The target is an RloB domain-containing protein from Brevundimonas. Its binding site is a mostly helical surface, with contributions from a strand and a loop. The binder is a nanobody with three binding loops, CDR1 to CDR3.

Target sequence: MSRRPAHIPQRVPIFVACEGDSEAAYVSFLRALADDANLPVHIHIEPFPAGVGDPLARVERAKLRLRQLRLQRGVFGRRFILLDSDQLELARDRGERAVRLAHQEGIELIWQRPCHEAFLLRHLPHRADRHPASARDALRVLQRDWETYAKPMTRLQLAARLDLESVYRAARVEPDLATLLRVIGLTGFE

Starting nanobody: QVQLQESGGGLVQAGGSLRLSCAVSGSSISFHLLDWYRQAPGKQRELVASLGIYGSTKYADSVKGRFTITRDNAKNTVYLQMNSLKPEDTAVYYCHAFLVYRSPGYDSLSYWGQGTQVTVSS

This is the structural model for those sequences.
């Protein structure tokens, strides 16, 4: 048991925007892991409506929400958005504008390559090296290895299959996830 | 810091072939949007070929069927194979990278090489 210094550190406020209910459940699962580890973070989960918008629209919406939340509660220390990378090339000009806007606003992008299901697949034992070529292939392969997987998953359904070791396994091959985990303080993958 | 260095230019007869290389340092190309541009004397710089993260390609109409953009992630290098070259292809060729993944604090997302001269004689 490590003893903290006399100074009690502030909770680190972290903003994480999520495209849909499944991603929000995943970040809620990470928040539960951080709470179980008694880490000094506050994770604000900002879910967007599913099935609407592209990466640029999502970054623009996050910018607006961060402005609104600043008025109510102050500035977040770090700001993240989970995005599917297969959407980047659907409208390349808008994808580049999304990346430029995120950079300008100090918003860090967490790319799920090509999509959320492939990201989750790499959490499973012996699957960290899997790179399905499409969202359709990713879902098919994920459901083969995770037979109860159904969109959307709840935090509890994720916790029934995934644990801290699963998250650390994924972080070793997902640089953007690794960045988020370091900010949270979940660093056992290193 | 991302740096791009082109090579493989030179003088070639019409109908010939060249392969341009663009070596990238300071970042992995696996997360870049990669392009080749060219600029002929007295003309504006024009897009020649684009390569997306998942391998999609786009070409200027003037080079379709003759030019091919590829990458080698292990060598961190992008290539432009130019076949059936014409005098109209004479230009300085530039490699361009747009950084999709980046850490906070970088000021630029767009990086250019210095260019390599291609001259096609009749």
């Amino acid at each position: 048991m490590s003893r903290r210094p006399a100074h009690i550190p502030q909770r680190v406020p972290i903003f994480v925007a999520c495209e849909g209910d499944s991603e929000a459940a995943y970040v809620s699962f990470l928040r539960a892991l951080a709470d179980d580890a008694n880490l000094p973070v506050h994770i604000h989960i900002e879910p967007f409506p599913a099935g609407v918008g592209d990466p640029l629209a999502r970054v623009e919406r996050a910018k607006l929400r961060l402005r609104q939340l600043r008025l109510q509660r102050g500035v977040f220390g770090r700001r993240f958005i989970l995005l599917d990378s297969d959407q980047l090339e659907l409208a390349r000009d808008r994808g580049e504008r999304a990346v430029r806007l995120a950079h300008q606003e100090g918003i860090e992008l967490i790319w799920q390559r090509p999509c959320h299901e492939a990201f989750l697949l790499r959490h499973l034992p012996h699957r960290a090296d899997r790179h399905p070529a499409s969202a359709r292939d990713a879902l098919r392969v994920l459901q083969r290895d995770w037979e109860t997987y159904a969109k959307p998953m709840t935090r509890l359904q994720l916790a029934a299959r995934l644990d801290l070791e699963s998250v650390y396994r994924a972080a070793r091959v997902e640089p953007d996830l690794a960045t988020l985990l370091r900010v949270i303080g979940l660093t056992g993958f290193e | 810091q991302v740096q791009l260095q082109e090579s493989g230019g030179g003088l070639v007869q019409a109908g010939g072939s060249l392969r341009l290389s663009c070596a990238v340092s300071g970042s992995s190309i696996s997360f870049h949007l990669l392009d080749w541009y060219r600029q002929a004397p007295g003309k504006q710089r024009e897009l020649v070929a684009s390569l997306g993260i998942y391998g999609s390609t786009k070409y200027a109409d003037s080079v379709k069927g003759r030019f091919t953009i590829t990458r080698d992630n292990a060598k961190n290098t992008v290539y432009l194979q130019m076949n059936s070259l014409k005098p109209e292809d004479t230009a300085v060729y530039y490699c361009h990278a747009f950084l999709v993944y980046r850490s906070p604090g970088y000021d630029s997302l767009s990086y250019w090489g210095q260019g390599t001269q291609v001259t096609v004689s009749s």

Numbering runs sequentially along each chain, not by an antibody scheme, and every substitution is in the binder. All structures and binding changes are computed, and none is confirmed by measurement. The starting nanobody is the current lead until a variant outperforms it.

Step 1. In CDR3, Phe98 rests against target Glu96, Val99 and Arg100. What is the predicted verdict on phenylalanine 98 to arginine?

Result: Strongly detrimental. No reliable pose emerges. Arginine probably sacrifices the ring's packing while bringing positive charge near target Arg100.

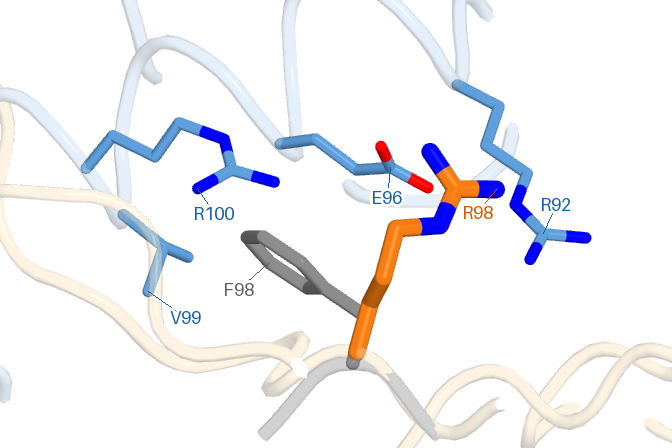
Phenylalanine 98 to arginine, overlaid on the earlier pose near target Glu96, Val99 and Arg100, with the old side chain gray, the new orange and target residues blue. Here and below, any dashes link polar atoms that lie close in one sampled model; the text counts only contacts that most of the models share.

Step 2. CDR1's Leu34 only grazes target Arg92. Would leucine 34 to arginine be expected to beat the current lead?

Result: Probably not; it falls short, with no dependable pose. This position usually faces a nanobody's core, where a charge could disturb the fold.

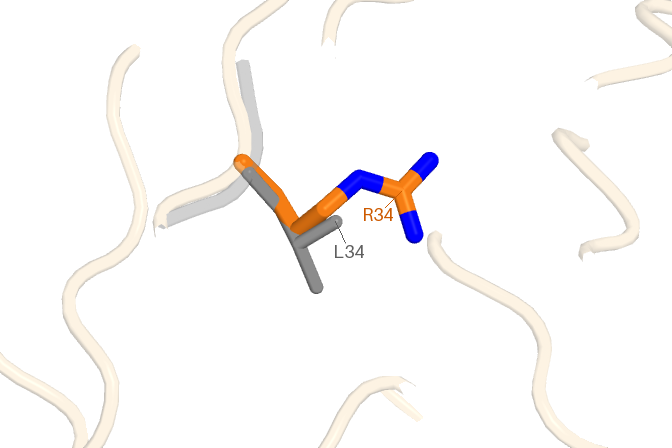
Leucine 34 to arginine, with no target residue near enough to draw.

Step 3. CDR2's Tyr54 hydrogen-bonds to target Ser85 and, through backbone, Glu89, packing against both and Pro114. In CDR3, Ser108 has no steady contact, while Leu109 lies against target Val99, Arg100 and His103. Could tyrosine 54 to lysine, serine 108 to lysine and leucine 109 to tyrosine together weaken binding?

Result: Yes, predicted binding falls sharply, and the pose is uncertain. Losing the Tyr54 ring is a plausible cause, though no substitution is isolated.

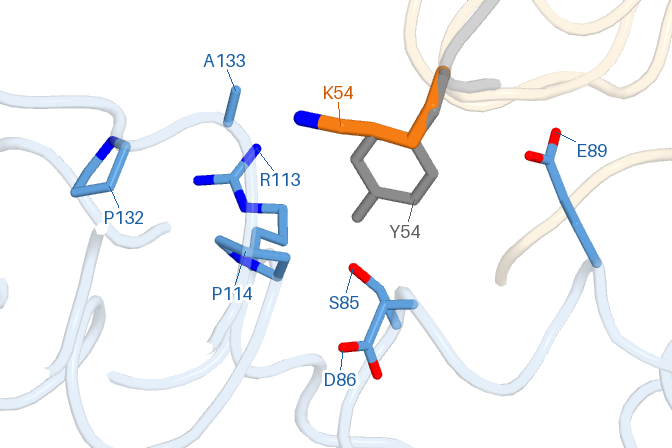
Tyrosine 54 to lysine, overlaid on the earlier pose near target Ser85, Glu89 and Pro114.

Step 4. CDR1's Phe31 packs against target Arg113. In CDR3, Leu99 brushes target Val99, Tyr101 meets target Asp176, and Leu109 sits as before. Could phenylalanine 31 to tyrosine, leucine 99 to isoleucine, tyrosine 101 to arginine and leucine 109 to aspartate boost binding?

Result: No, predicted binding stays level, and the lead stands. Arg101 forms a salt bridge with target Asp176, Asp109 forms one with target Arg100, and Tyr31 shifts to target Pro175. Reduced packing at 109 and the loss of Tyr54's hydrogen bonds may offset the new charge pairs.

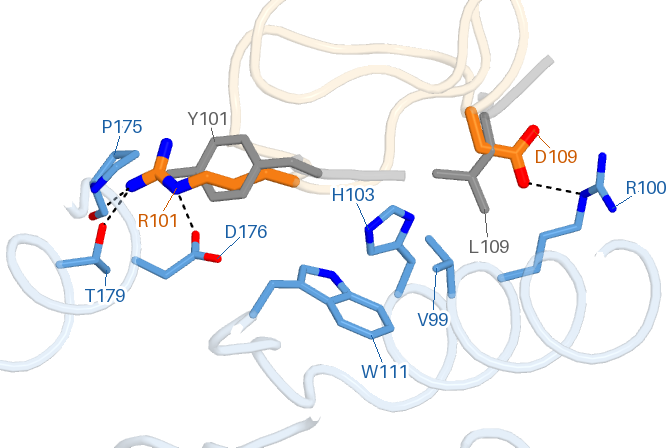
Tyrosine 101 to arginine and leucine 109 to aspartate, with target Arg100, Pro175, Asp176 and Thr179.

Step 5. CDR2's Ser56 lightly touches target Glu89. Is the serine 56 to glycine variant predicted to bind worse than the current lead?

Result: Yes, worse, and without a trustworthy pose. Glycine may loosen the loop, and it removes a hydroxyl that could reach the glutamate.

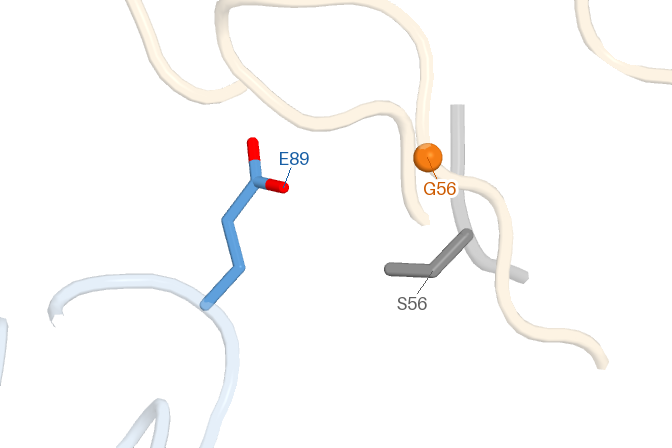
Serine 56 to glycine, beside target Glu89.

Step 6. Leu109 covers target Val99, Arg100 and His103. Where does leucine 109 to phenylalanine stand in predicted binding?

Result: Ahead, becoming the current lead. Phe109 keeps the same partners, and binder Ser110 gains a hydrogen bond to target Arg100. The broader ring probably covers this patch more fully.

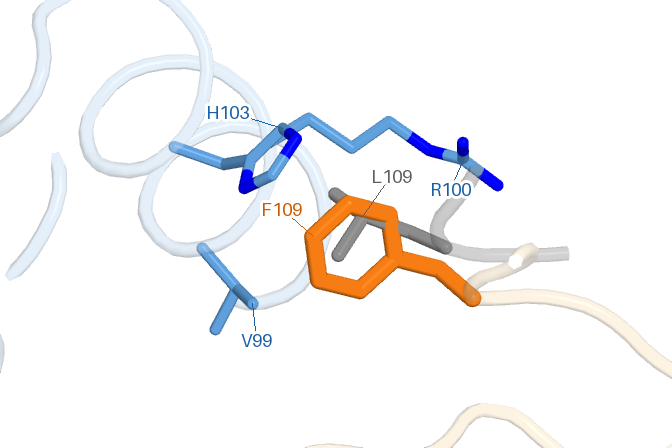
Leucine 109 to phenylalanine, with target Val99, Arg100 and His103.

Step 7. CDR2's Leu51 makes only glancing contact with target Arg92. What is the predicted verdict on leucine 51 to isoleucine?

Result: Neutral, so Leu51 stays. Isoleucine's contact is equally faint, as expected for a similar side chain at the margin.

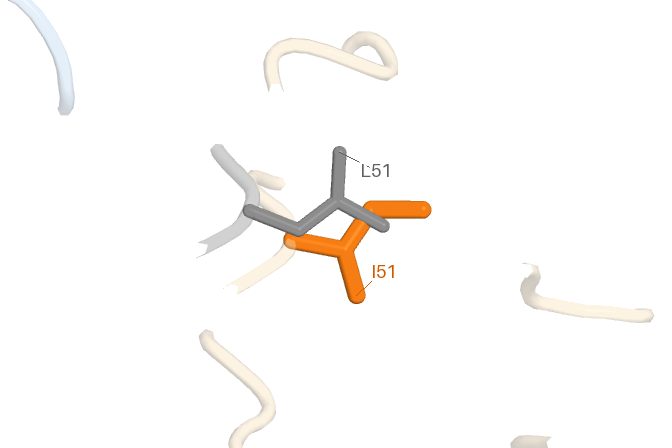
Leucine 51 to isoleucine, with no target residue within drawing range.

Step 8. CDR1's Asp35 forms a salt bridge with target Arg92, close to the like-charged Glu96. Phe98 and Phe109 share target Val99 and Arg100. Would aspartate 35 to alanine, phenylalanine 98 to tyrosine and phenylalanine 109 to leucine be expected to beat the current lead?

Result: No, they fall far short, yielding no credible pose. The combination removes a charge pair, adds a hydroxyl to a packed ring and undoes step 6; any of these could contribute.

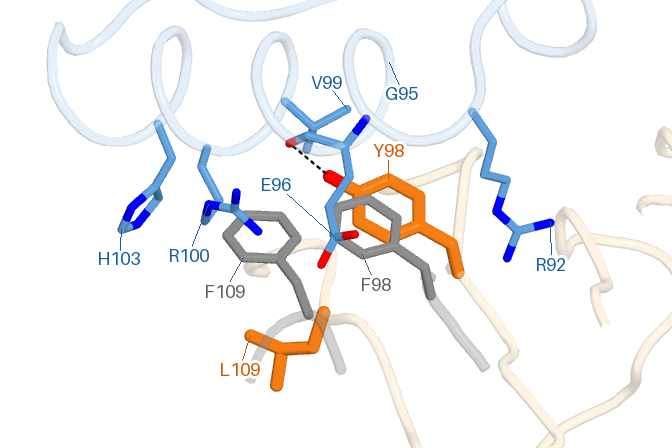
Phenylalanine 98 to tyrosine and phenylalanine 109 to leucine, with target Glu96, Val99, Arg100 and His103.

Step 9. In the current lead, Tyr101 packs against target Pro175 and Asp176, hydrogen-bonding to the latter. Could tyrosine 101 to phenylalanine weaken the interaction?

Result: Unlikely; it is predicted to strengthen it, and is carried forward. The ring moves onto target Ser85, Trp111 and Arg113, although Ser110 loses its hydrogen bond. Without a hydroxyl to satisfy, the ring apparently finds better packing beside the tryptophan.

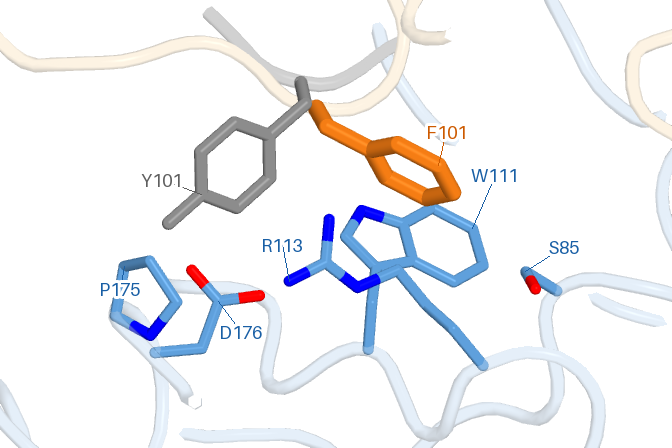
Tyrosine 101 to phenylalanine, with target Ser85, Trp111, Arg113, Pro175 and Asp176.

Step 10. CDR2's Ile53 makes a backbone hydrogen bond to target Glu89. Could isoleucine 53 to valine boost binding?

Result: No, predicted binding drops. The hydrogen bond survives, so the contacts do not explain the loss.

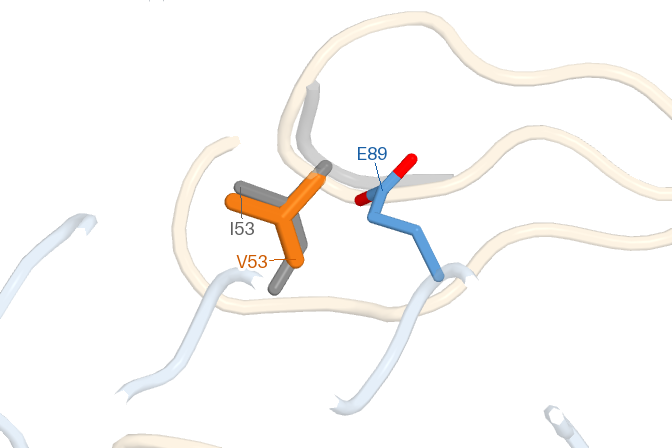
Isoleucine 53 to valine, near target Glu89.

Step 11. In CDR1, Phe31 now just brushes target Arg113, and Leu33 packs against target Arg92. In CDR3, Ser103 has no steady partner, and Ser110 grazes target Arg100. Is a variant with phenylalanine 31 to asparagine, leucine 33 to phenylalanine, serine 103 to arginine and serine 110 to aspartate predicted to bind worse?

Result: No, better, and all four enter the current lead. Asn31 and the Ser30 backbone hydrogen-bond to target Arg113, while Phe33 spans target Leu88, Arg92 and Glu96. Arg103 reaches target Pro175, and Asp110 forms a salt bridge with target Arg100. Wider packing and complementary polar groups probably help, but the credit belongs to the set.

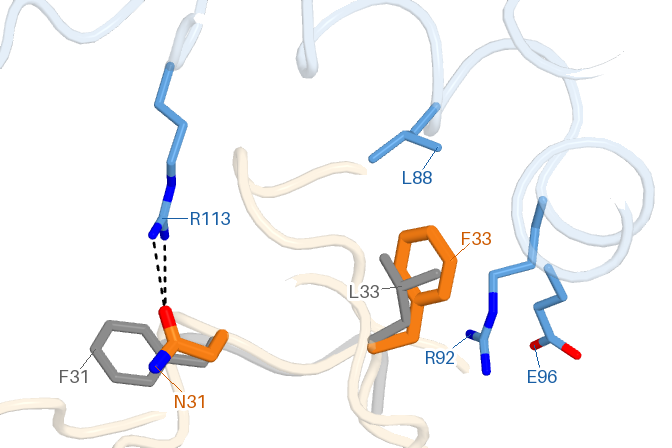
Leucine 33 to phenylalanine and phenylalanine 31 to asparagine, with target Leu88, Arg92, Glu96 and Arg113.

Step 12. CDR2's Gly52 skims target Glu89, Tyr54 lies across target Ser85, Asp86, Glu89 and Pro114, and Leu99 brushes target Val99. Where do glycine 52 to lysine, tyrosine 54 to lysine and leucine 99 to phenylalanine leave predicted binding?

Result: Far behind the current lead. Both lysines contact target Glu89, but position 54 loses target Ser85 and Pro114, and Ser56 loses its hydrogen bonds to target Glu89. Phe99 finds no steady partner. Positive charge seems a poor replacement for close fit, even beside acidic residues.

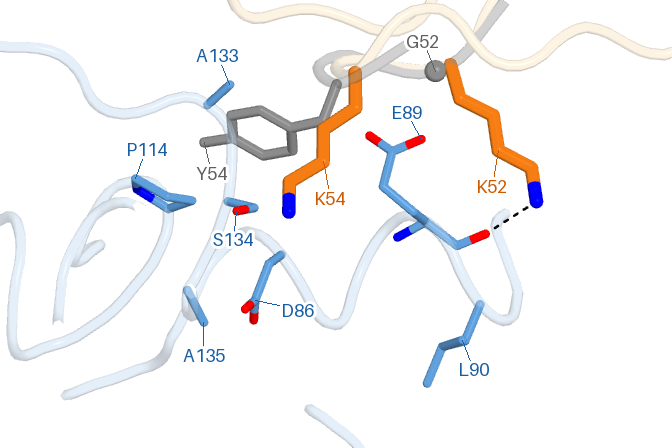
Tyrosine 54 to lysine and glycine 52 to lysine, with target Asp86, Glu89 and Pro114.

Step 13. Ile53 retains its backbone bond to target Glu89. What is the predicted verdict on isoleucine 53 to valine in this newer lead?

Result: Neutral, and it is not adopted. The bond again persists, and the contacts do not reveal why the outcome differs from step 10.

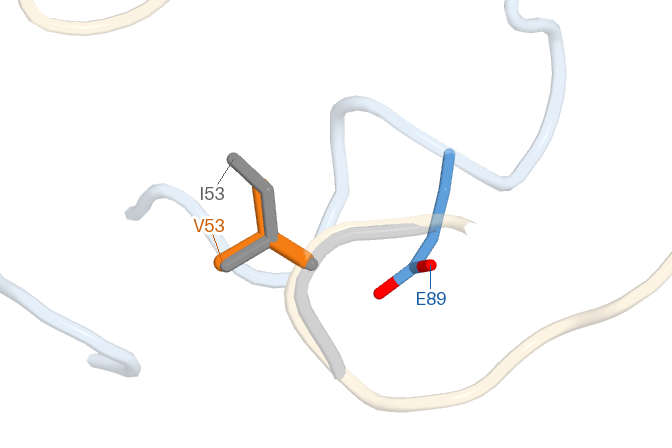
Isoleucine 53 to valine, beside target Glu89.

Step 14. Phe33 rests on target Leu88, Arg92 and Glu96. Would phenylalanine 33 to proline be expected to beat the current lead?

Result: No, it falls far short. Proline keeps only target Arg92, and Ser30 and Asn31 lose their bonds to target Arg113. New hydrogen bonds from CDR2 do not compensate. Proline probably both reduces packing and reshapes CDR1.

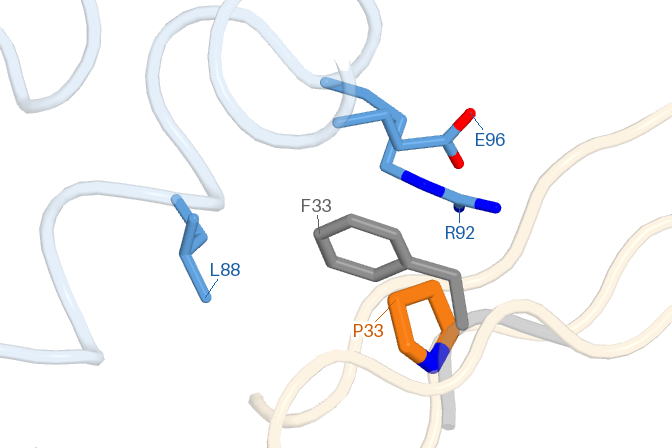
Phenylalanine 33 to proline, with target Leu88, Arg92 and Glu96.

Step 15. CDR1's Ile29 and CDR3's Tyr106 lack steady target contacts, while Ile53 bonds to target Glu89 through backbone. Could isoleucine 29 to valine, isoleucine 53 to valine and tyrosine 106 to aspartate weaken the interaction?

Result: Unlikely; predicted binding strengthens, making this the current lead. The substituted residues gain no contacts, but Arg103 forms a salt bridge with target Asp176, and Arg102 trades its hydrogen bond to target His103 for packing on target Val99. The benefit may be indirect, through CDR3's shape.

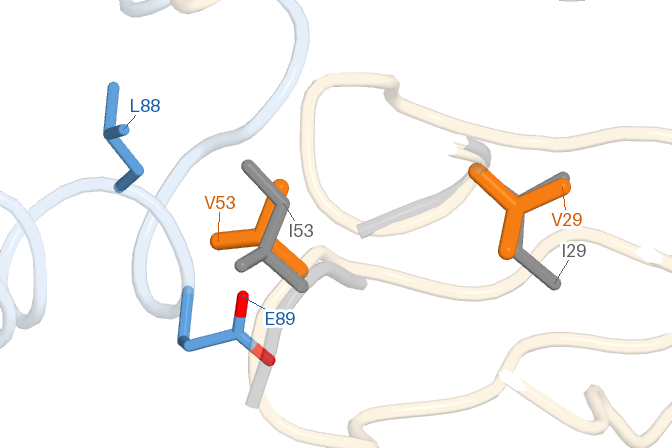
Isoleucine 53 to valine and isoleucine 29 to valine, with target Leu88 and Glu89.

Step 16. Val53 holds the backbone bond to target Glu89. Could valine 53 to isoleucine boost binding?

Result: No, predicted binding stays level, so valine remains. The bond holds, and binder Val100 picks up target Trp111. This suggests that step 15's gain comes from position 29, 106 or both.

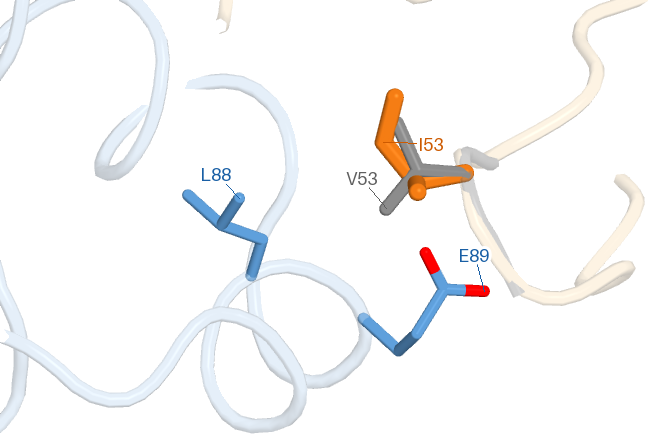
Valine 53 to isoleucine, with target Leu88 and Glu89.

Step 17. Starting again from Val53 and its bond to target Glu89, is valine 53 to leucine predicted to bind worse?

Result: No, they are comparable, and the lead is unchanged. Leu53 keeps the bond and reaches target Leu88, while Val100 meets target Trp111. However, Phe101 loses target Leu88 and Ser30 loses target Arg113, so the changes may cancel.

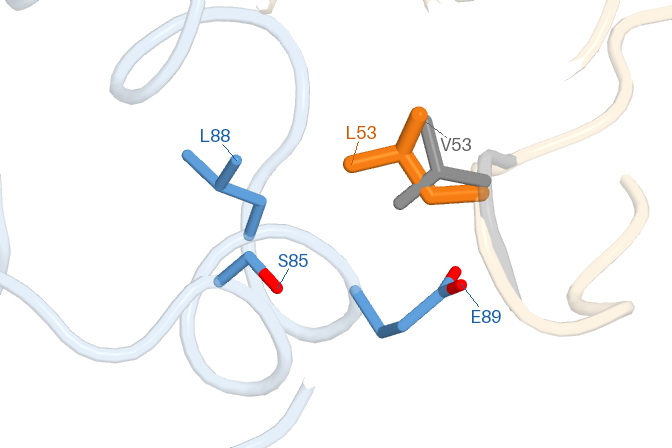
Valine 53 to leucine, with target Ser85, Leu88 and Glu89.

Step 18. Leu51 grazes target Arg92, and Phe98 packs against target Glu96, Val99 and Arg100. Arg103 engages target Pro175 and Asp176, near the like-charged Arg182. Where do leucine 51 to aspartate, phenylalanine 98 to leucine and arginine 103 to glutamate leave predicted binding?

Result: Far behind the current lead. Leu98 keeps the same partners and Asp51 remains marginal, but Glu103 loses the salt bridge, and CDR1's bonds to target Arg113 disappear. Charge reversal and a smaller side chain at 98 may both cost, outweighing a new salt bridge from Lys58 to target Asp93.

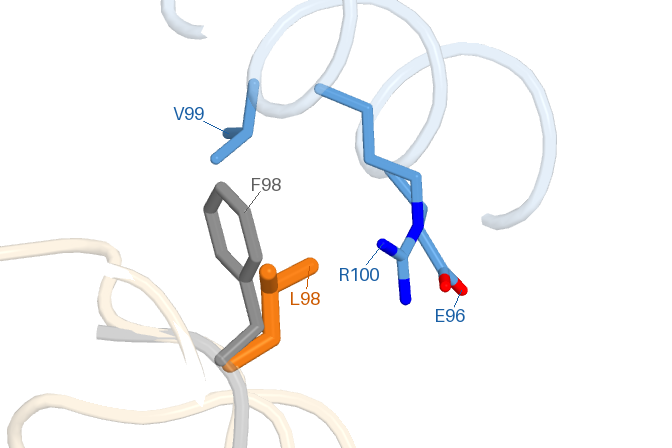
Phenylalanine 98 to leucine, with the old binder overlaid on the new pose near target Glu96, Val99 and Arg100.

The best design overall comes from step 15 and carries the substitutions of steps 6, 9, 11 and 15. It is predicted to bind far better than the start, with a confidently modelled interface.

Its sequence: QVQLQESGGGLVQAGGSLRLSCAVSGSSVSNHFLDWYRQAPGKQRELVASLGVYGSTKYADSVKGRFTITRDNAKNTVYLQMNSLKPEDTAVYYCHAFLVFRRPGDDSFDYWGQGTQVTVSS

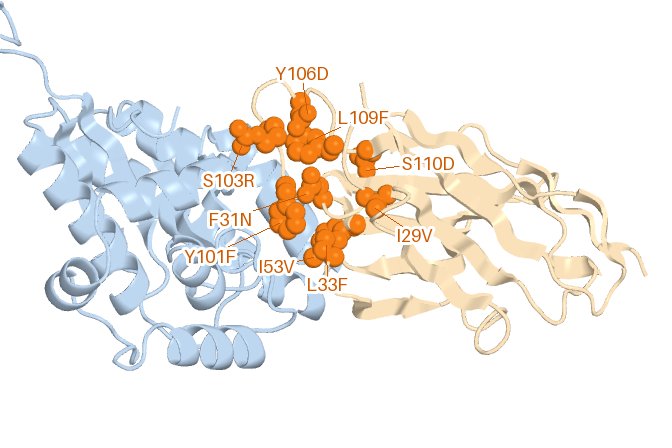
The final complex, with the target pale blue, the binder pale orange and side chains that differ from the start as orange spheres.

For this target, the predictions favor aromatic packing supported by matched polar contacts. Phenylalanines at binder positions 98 and 109 cover the helix bearing target Val99 and Arg100. Phe33 lies over target Leu88, Arg92 and Glu96, Phe101 sits against target Trp111, and Tyr54 combines packing with a hydrogen bond to target Ser85.

Around these rings, the favored design pairs Asp35 with target Arg92, Asp110 with target Arg100 and Arg103 with target Asp176. Ser30 and Asn31 hydrogen-bond to target Arg113, and Ser56 to target Glu89. Of these polar residues, only Ser56 is tested alone. Position 53 bonds through backbone and, in the later designs, accepts valine, isoleucine or leucine.

The predictions argue against arginine at 34 or 98, proline at 33 and glycine at 56. They also disfavor combinations that put lysine at 54, remove the charge at 35 or reverse it at 103.